The target is a Post-SET domain-containing protein from Actinomycetota.

Target sequence: MGTREERIGKNEALFREVNERIREITTYDEDAEFLCECGDATCTEAIHMTLGEYEGLRADPTHFAVIAGHELPDVEQVILQNDRFAVVEKGIGDATKVALETDPRS

Starting nanobody, numbered sequentially along the chain: QVQLAESGGGLVQPGGSLRLSCSASGGIDRFSVMGWYRQAPGKQRELVASILILISSLTNYADSVKGRFTISRDNVEKRVYLEMNNLKPEDTAVYYCNARRRGVQYWGQGTQVTVSS

Computed backbone of the complex, before any changes:
């Protein structure tokens, strides 16, 4: 509940904003390369997602897609996963508040 | 006033099968993710399986049930199912339907599954 959780949430929201731009420009592909949305601002990993998977992800502003091993168990929970990525849900606290306040689809 | 309703629990012999069903007041399409959790006496509630409502190909399973249980959604009936095969005594628990939307979780009242000879 401190500055760390806010920084994590802001980093994740920034990656999500970039992915929204990627989504805007990839309307003809069933698969696209999106950025890993973890809390590490230096992450450069990419995730293969179908547009349907991405839209399902964006249906909930507290959900983020990360490469396996990039989840932060003290602030989020893995709720879905496959061989390409995991979906995490932000727990209670400042990270969840940031995720909701920065919802790009609101 | 979201209400989740489970059905399909019961008593079954080891190696048997059951199919759990969950419906939601107002339909399931309002949720991002739905799934099943279970709780045995004296233990914490644990994830069994989850599914992305928009696209059924994105799922998650507990290691203990992989290959035996299958979560799915029915586009016509608007229900989420848990097909449980090759049931073991260790699967005995109350099974709860779970739904998630915008950081809020909703829970059913639970259905008992008992695997016993």
């Amino acid at each position: 509940m401190g500055t760390r959780e806010e920084r994590i949430g802001k980093n994740e929201a920034l990656f999500r904003e970039v992915n929204e731009r990627i989504r805007e420009i990839t309307t003809y592909d069933e698969d696209a390369e999106f950025l890993c949305e973890c809390g590490d601002a230096t992450c450069t990993e990419a995730i293969h997602m179908t547009l349907g998977e991405y839209e399902g992800l964006r249906a909930d502003p507290t959900h983020f897609a990360v490469i396996a091993g990039h989840e932060l168990p003290d602030v989020e929970q893995v709720i879905l996963q496959n061989d390409r990525f995991a979906v995490v849900e932000k727990g209670i606290g400042d990270a969840t508040k940031v995720a909701l306040e920065t919802d790009p689809r609101s | 006033q979201v209400q989740l309703a489970e059905s399909g629990g019961g008593l079954v012999q080891p190696g048997g099968s059951l199919r759990l069903s969950c419906s939601a007041s107002g339909g399931i399409d309002r949720f991002s993710v739905m799934g099943w959790y279970r709780q045995a006496p004296g233990k914490q509630r644990e994830l069994v399986a989850s599914i992305l409502i928009l696209i059924s190909s994105l799922t998650n399973y507990a290691d203990s049930v992989k290959g035996r249980f299958t979560i799915s959604r029915d586009n016509v009936e608007k229900r989420v199912y848990l097909e449980m095969n090759n049931l073991k005594p260790e699967d005995t628990a109350v099974y709860y339907c779970n739904a998630r939307r915008r950081g809020v979780q909703y829970w059913g009242q639970g259905t008992q599954v008992t695997v016993s000879s």

Every structure and outcome here is a computer prediction, and none comes from an experiment.

What does Arg102His do in the nanobody's CDR3? It gives a poorer predicted binder than the starting design, our first reference. Histidine keeps the backbone hydrogen bond to target Asp60 and the contact with Pro61, but gives up arginine's salt bridge to target Asp103. A backbone hydrogen bond between binder Thr59 and target Gln81 also goes, and either loss could matter.

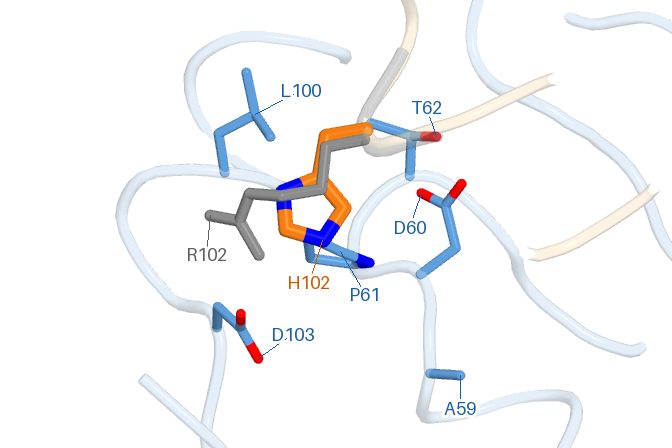
Arg102His near target Asp60, Pro61 and Asp103, with the old side chain in gray, the new one in orange and target residues in blue. Each close-up shows one of several predicted models, with close polar atoms joined by dashes; the text follows the consensus of the predictions, so the two can differ.

How does Val33Lys fare in CDR1? This mutant is a far poorer predicted binder, with no reliable placement on the target. Valine sits against target His63 and Leu80, in a spot that probably has little room for a long, charged side chain.

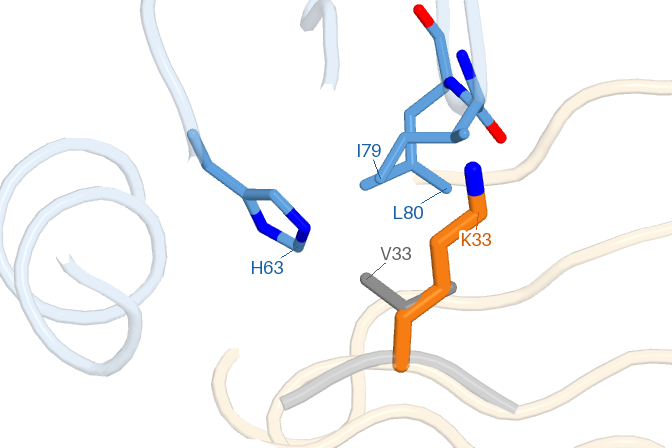
Val33Lys laid onto the reference pose, beside target His63, Ile79 and Leu80.

What about Ser32Thr/Leu58Phe, in CDR1 and CDR2? The pair makes a poorer predicted binder. Threonine retains serine's hydrogen bond to target Asp60, while phenylalanine stays on target Leu80, Asn82 and Phe85 and trades Gln81 for Glu53 and Val87. Binder Thr59 and Asn60 lose their hydrogen bonds to Gln81, a possible cost that cannot be assigned to either mutation alone.

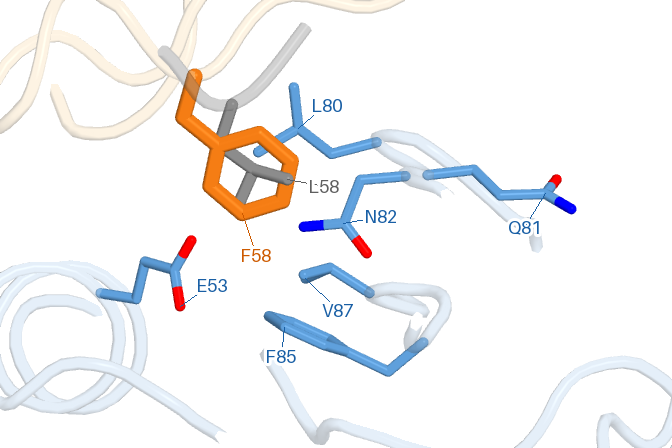
Leu58Phe among target Glu53, Leu80, Gln81, Asn82, Phe85 and Val87.

What comes of Gly103Thr in CDR3? A poorer predicted binder results. Glycine only grazes target Asp60 and Thr62, whereas threonine rests on target Leu100. Binder Asn60 gains a hydrogen bond to the backbone of target Val78, but binder Ser32 lets go of target Asp60 entirely. The branched side chain may shift how the loops sit.

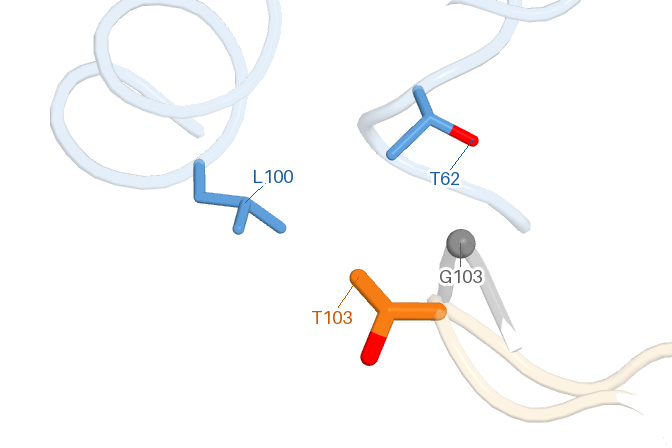
Gly103Thr with target Thr62 and Leu100.

How does CDR2 respond to Leu54Tyr? The mutant is a poorer predicted binder. Tyrosine keeps leucine's contacts with Glu55 and Gly56 on the target helix and adds Gly52. Nothing in these contacts explains the decline.

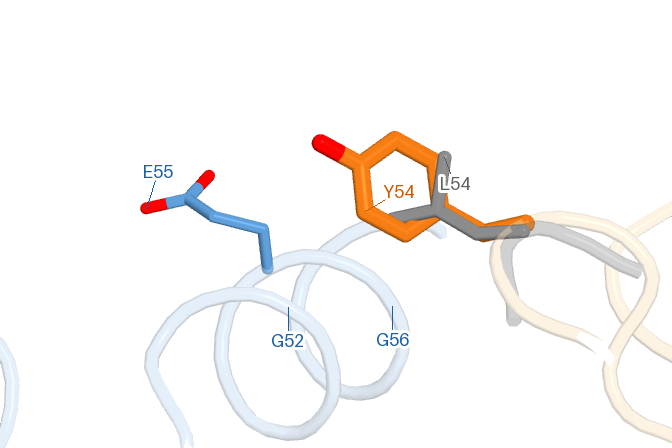
Leu54Tyr beside target Gly52, Glu55 and Gly56.

And Ser50Val, also in CDR2? It yields a far poorer predicted binder, for which no trustworthy complex emerges. Serine hydrogen-bonds to the backbone of Ile79 on a target strand. Valine's side chain cannot do that, which suggests the position needs a polar group.

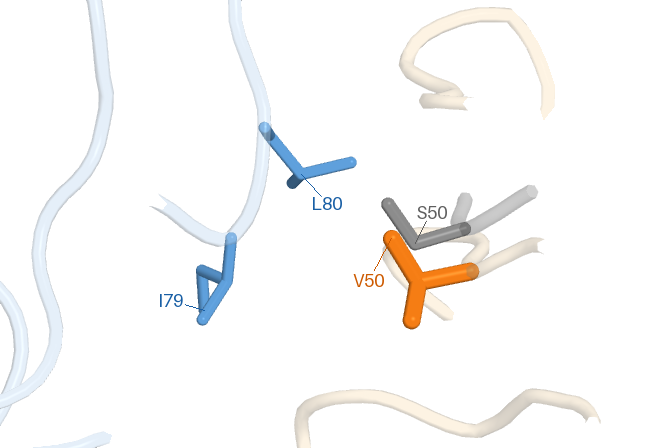
Ser50Val next to target Ile79 and Leu80.

What happens next door, with Ile51Asn? This is a poorer predicted binder. Both side chains merely brush target Leu80, yet binder Leu54 loses contact with target Glu55, and binder Asn60 no longer lies snugly against Gln81. Isoleucine may support the shape of CDR2, a job less suited to a polar residue.

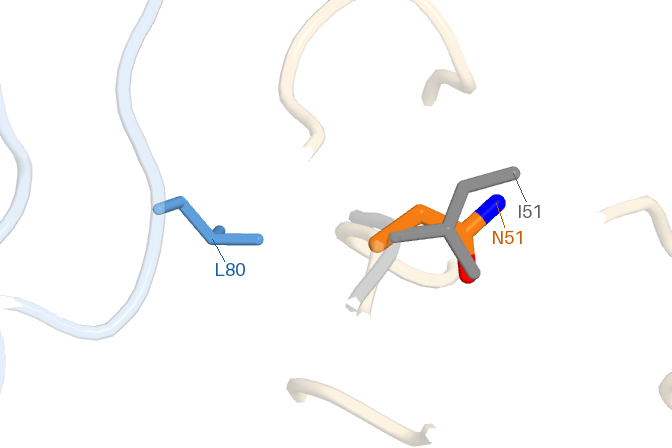
Ile51Asn near target Leu80.

What does Ile55Phe/Arg102His do? Together they make a better predicted binder, which becomes the reference. In CDR2, isoleucine touched only target Gly52, while phenylalanine spreads over Gly52, Glu55 and Gly56. Glycines leave a helix surface open, which can suit a flat ring. Binder Ser56 and Val33 also gain contacts, although Leu54 leaves the helix and Thr59 loses its hydrogen bond.

His102 again holds target Asp60 and Pro61 without the salt bridge. Since it was unfavorable alone, Phe55 is the likely source of the gain, at least in this pairing.

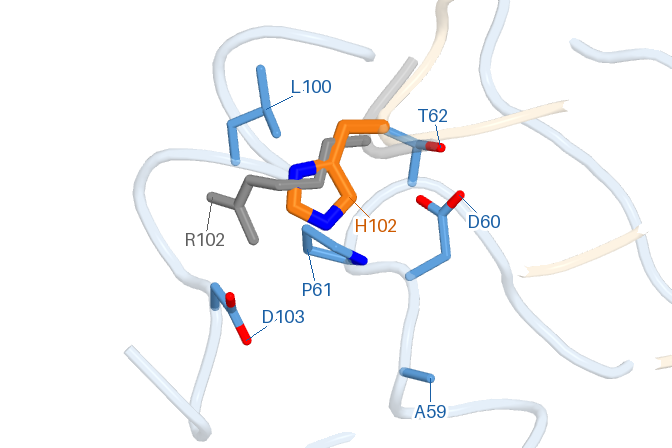
Arg102His with target Asp60, Pro61, Thr62 and Asp103.

Where does Ser50Asn lead? It gives a better predicted binder and joins the reference. Asparagine preserves serine's hydrogen bond to the backbone of target Ile79, while binder Val33 loses touch with target His63 and Ile79. The contacts show no clear gain, though the longer amide may reach the strand with better geometry.

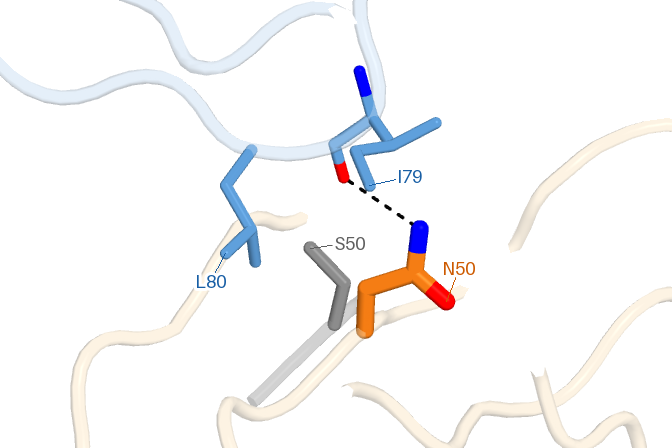
Ser50Asn beside target Ile79 and Leu80.

What is the effect of Arg100His in CDR3? The mutant is a far poorer predicted binder. Arginine lies against target Ile79 and forms a salt bridge with Glu89. Histidine still hydrogen-bonds to Glu89, but it is shorter and usually neutral, and losing both the salt bridge and the Ile79 contact probably explains the drop.

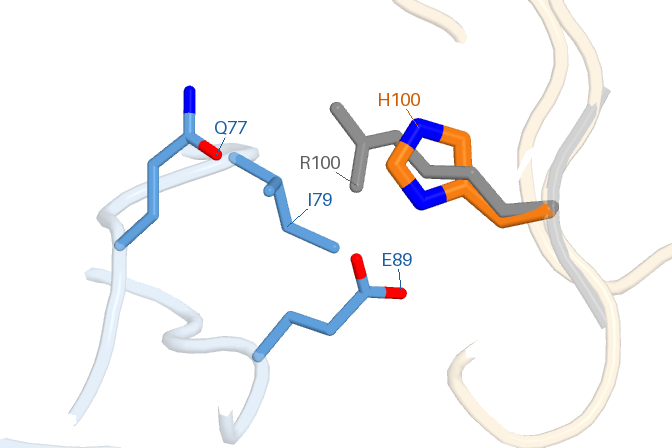
Arg100His near target Gln77, Ile79 and Glu89.

How about Leu52Asn in CDR2? Here we get a better predicted binder, and the mutation is carried forward. Asparagine keeps leucine's contacts with target Gly56 and Leu80 and adds a hydrogen bond to the Gly56 backbone, plausibly the source of the gain. Its neighbors rearrange too: binder Leu54 returns to target Glu55 and Gly56, and binder Phe55 moves off them toward Glu53.

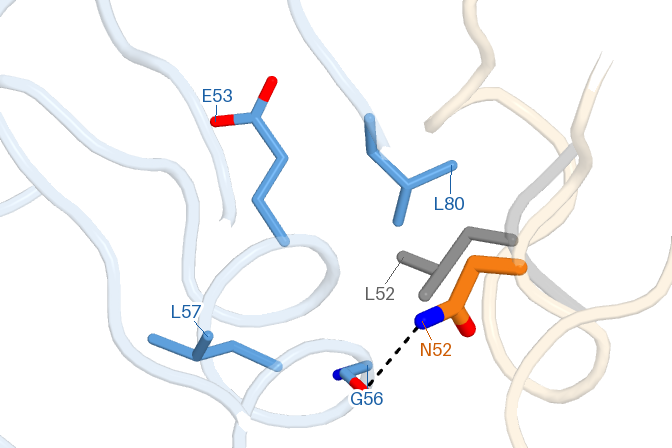
Leu52Asn among target Glu53, Gly56, Leu57 and Leu80.

What does Arg100Ser do? It makes a far poorer predicted binder. Serine hydrogen-bonds to target Glu89, as binder Gln105 now does, but the salt bridge and arginine's contact with target Ile79 are gone. As with histidine, hydrogen bonding seems no substitute for a long, positively charged side chain.

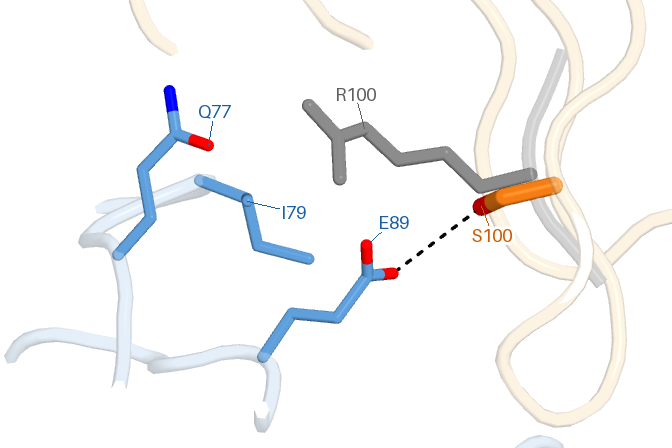
Arg100Ser with target Gln77, Ile79 and Glu89.

And Gly103Ser? The mutant is about as good a predicted binder as the reference and is not kept. Where glycine made only glancing contact, serine hydrogen-bonds to target Thr62 and the backbone of Lys90 and touches Glu89. Binder His102 meanwhile sits less closely against target Asp60. The new bonds may only repay the cost of displacing water and restricting the loop.

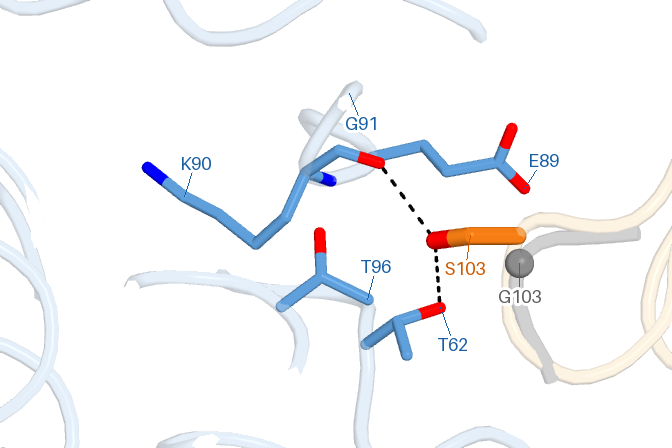
Gly103Ser near target Thr62, Glu89 and Lys90.

What follows from Ser32Tyr in CDR1? A poorer predicted binder comes out. Tyrosine leans on target Ala59 and Asp60 but lacks serine's hydrogen bond to Asp60, perhaps because its hydroxyl sits too far out. Binder His102 and Leu54 also lose contacts, and new hydrogen bonds from CDR3 to target Gln77 and Thr62 do not appear to compensate.

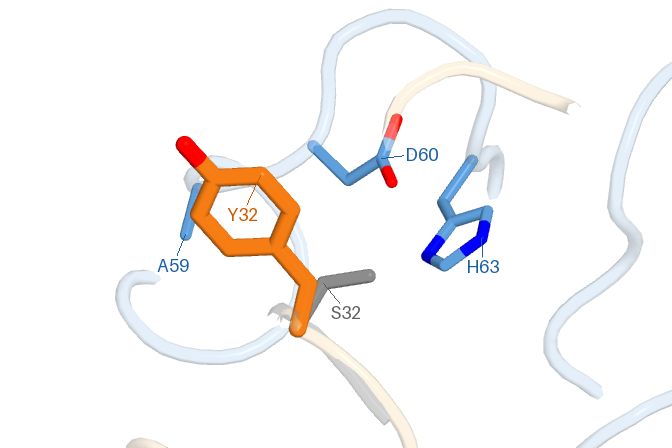
Ser32Tyr beside target Ala59, Asp60 and His63.

How does His102Asn compare? It is neither a better nor a poorer predicted binder to any clear degree, so histidine stays. Asparagine keeps the backbone hydrogen bond to target Asp60 and the Pro61 contact, and its side chain settles against target Leu100 instead of Asp60. A bond made through the backbone can survive a change of side chain, which may explain the tolerance.

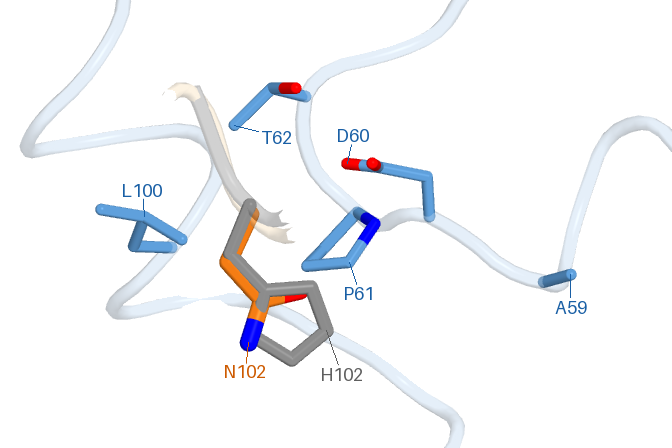
His102Asn with target Asp60, Pro61 and Leu100.

What does Leu54Ile/Leu58Arg do to CDR2? The result is a far poorer predicted binder whose position on the target is uncertain. In the reference, binder Leu54 touches target Glu55 and Gly56, and Leu58 touches Glu53 and Phe85. Isoleucine's branching could strain the loop, or arginine's charge could sit badly beside Phe85, but the pair does not separate these possibilities.

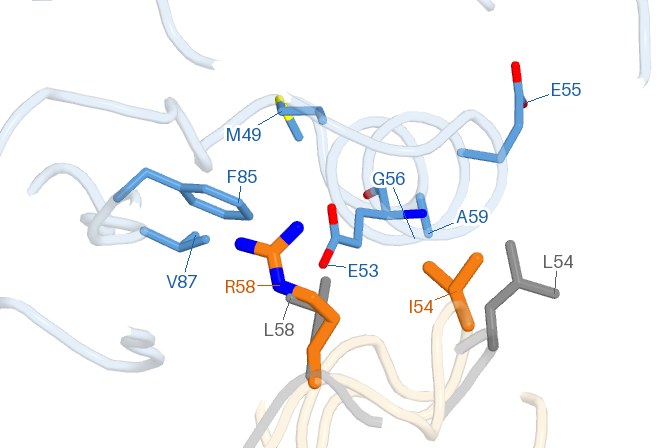
Leu54Ile/Leu58Arg laid onto the reference pose, near target Glu53, Glu55, Gly56 and Phe85.

What about Val33Leu? This mutant is a far poorer predicted binder. Valine rests on target Leu80, whereas leucine contacts Ile79. Binder Leu58 picks up Leu80 and binder Gly103 bonds to target Thr62, but the backbone hydrogen bond from binder Thr59 to target Gln81, present again in the reference, is lost. Taken with the lysine result, this suggests that size matters here even without a charge.

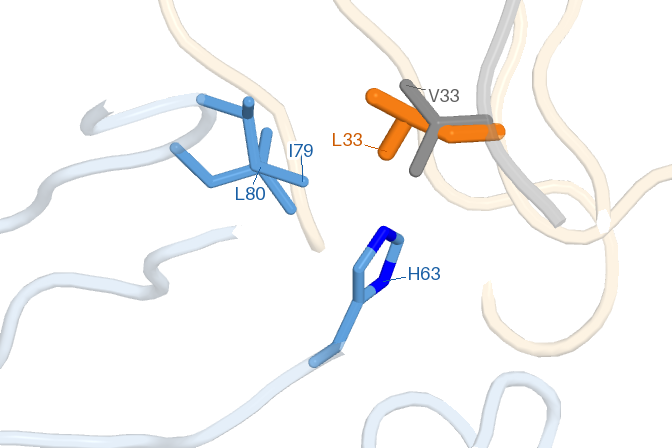
Val33Leu next to target His63, Ile79 and Leu80.

How does Asn50Asp/Thr59Pro fare? It produces a far poorer predicted binder, with no dependable docking arrangement. Binder Asn50 and Thr59 hydrogen-bond to the target backbone at Ile79 and Gln81, respectively. Charged aspartate cannot donate a hydrogen bond through its side chain, and proline has no backbone NH, so either could disturb the hold on this strand.

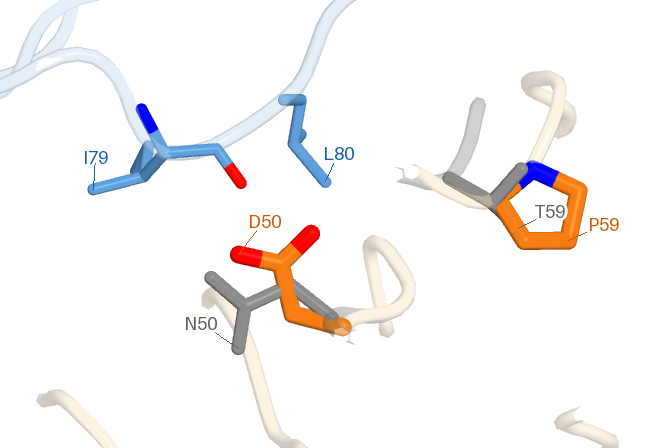
Asn50Asp/Thr59Pro laid onto the reference pose, beside target Ile79 and Leu80.

And Asn52Arg/Leu58Phe? The combination is a poorer predicted binder. Arginine still touches target Gly56 and Leu80, but hydrogen-bonds to the backbone of Glu53 instead of Gly56. Phenylalanine keeps target Phe85 and exchanges Glu53 for Leu80, Gln81 and Asn82. Binder Phe55 covers more of the helix, while Leu54 and Val33 lose their contacts. The larger side chains may crowd their neighbors, though neither was tested alone.

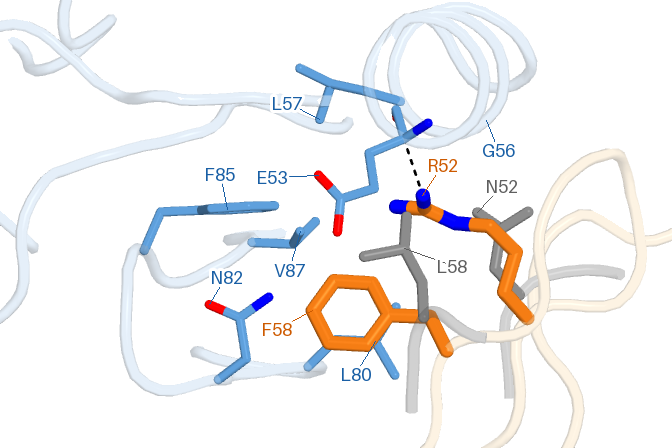
Asn52Arg/Leu58Phe among target Glu53, Gly56, Leu80, Asn82 and Phe85.

The best design overall carries Ser50Asn/Leu52Asn/Ile55Phe/Arg102His. It is a far better predicted binder than the starting nanobody, and its interface is modelled with confidence.

Final sequence: QVQLAESGGGLVQPGGSLRLSCSASGGIDRFSVMGWYRQAPGKQRELVANINILFSSLTNYADSVKGRFTISRDNVEKRVYLEMNNLKPEDTAVYYCNARRHGVQYWGQGTQVTVSS

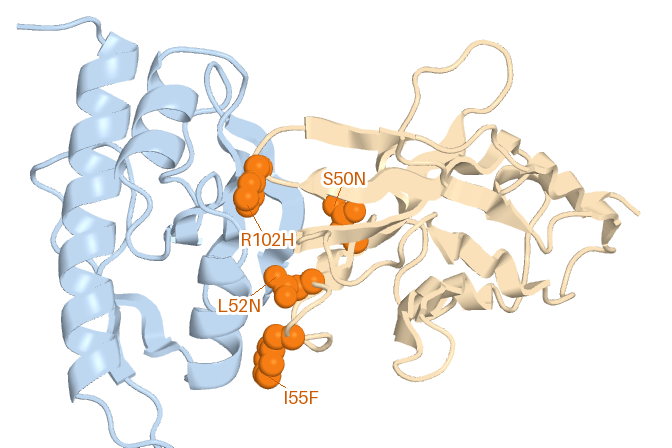
The final complex, with the target in pale blue, the nanobody in pale orange and the mutated side chains as orange spheres.

So what does this target want from a binder? The predictions favor compact, neutral amides at binder positions 50 and 52, hydrogen-bonding to the target backbone at Ile79 and Gly56. Binder Thr59 adds a backbone link to target Gln81. Hydrophobic side chains complete the fit: a small Val33 on target Leu80, Leu54 and an aromatic Phe55 along the target helix, and Leu58 against target Phe85.

They also favor arginine at binder position 100, which is long enough to touch target Ile79 and charged to pair with Glu89. Target Asp60 is held by a small hydroxyl at binder position 32 and by the backbone at 102, where histidine and asparagine serve about equally.

The changes to avoid most are a longer side chain at binder position 33, a nonpolar one at 50, and a shorter, uncharged one at 100. Tyrosine at 32 or 54, asparagine at 51 and threonine at 103 are also disfavored, while the evidence against replacing Leu58 or Thr59 comes only from paired mutations. Extra contacts alone are a poor guide, since several mutants gain them without becoming better predicted binders.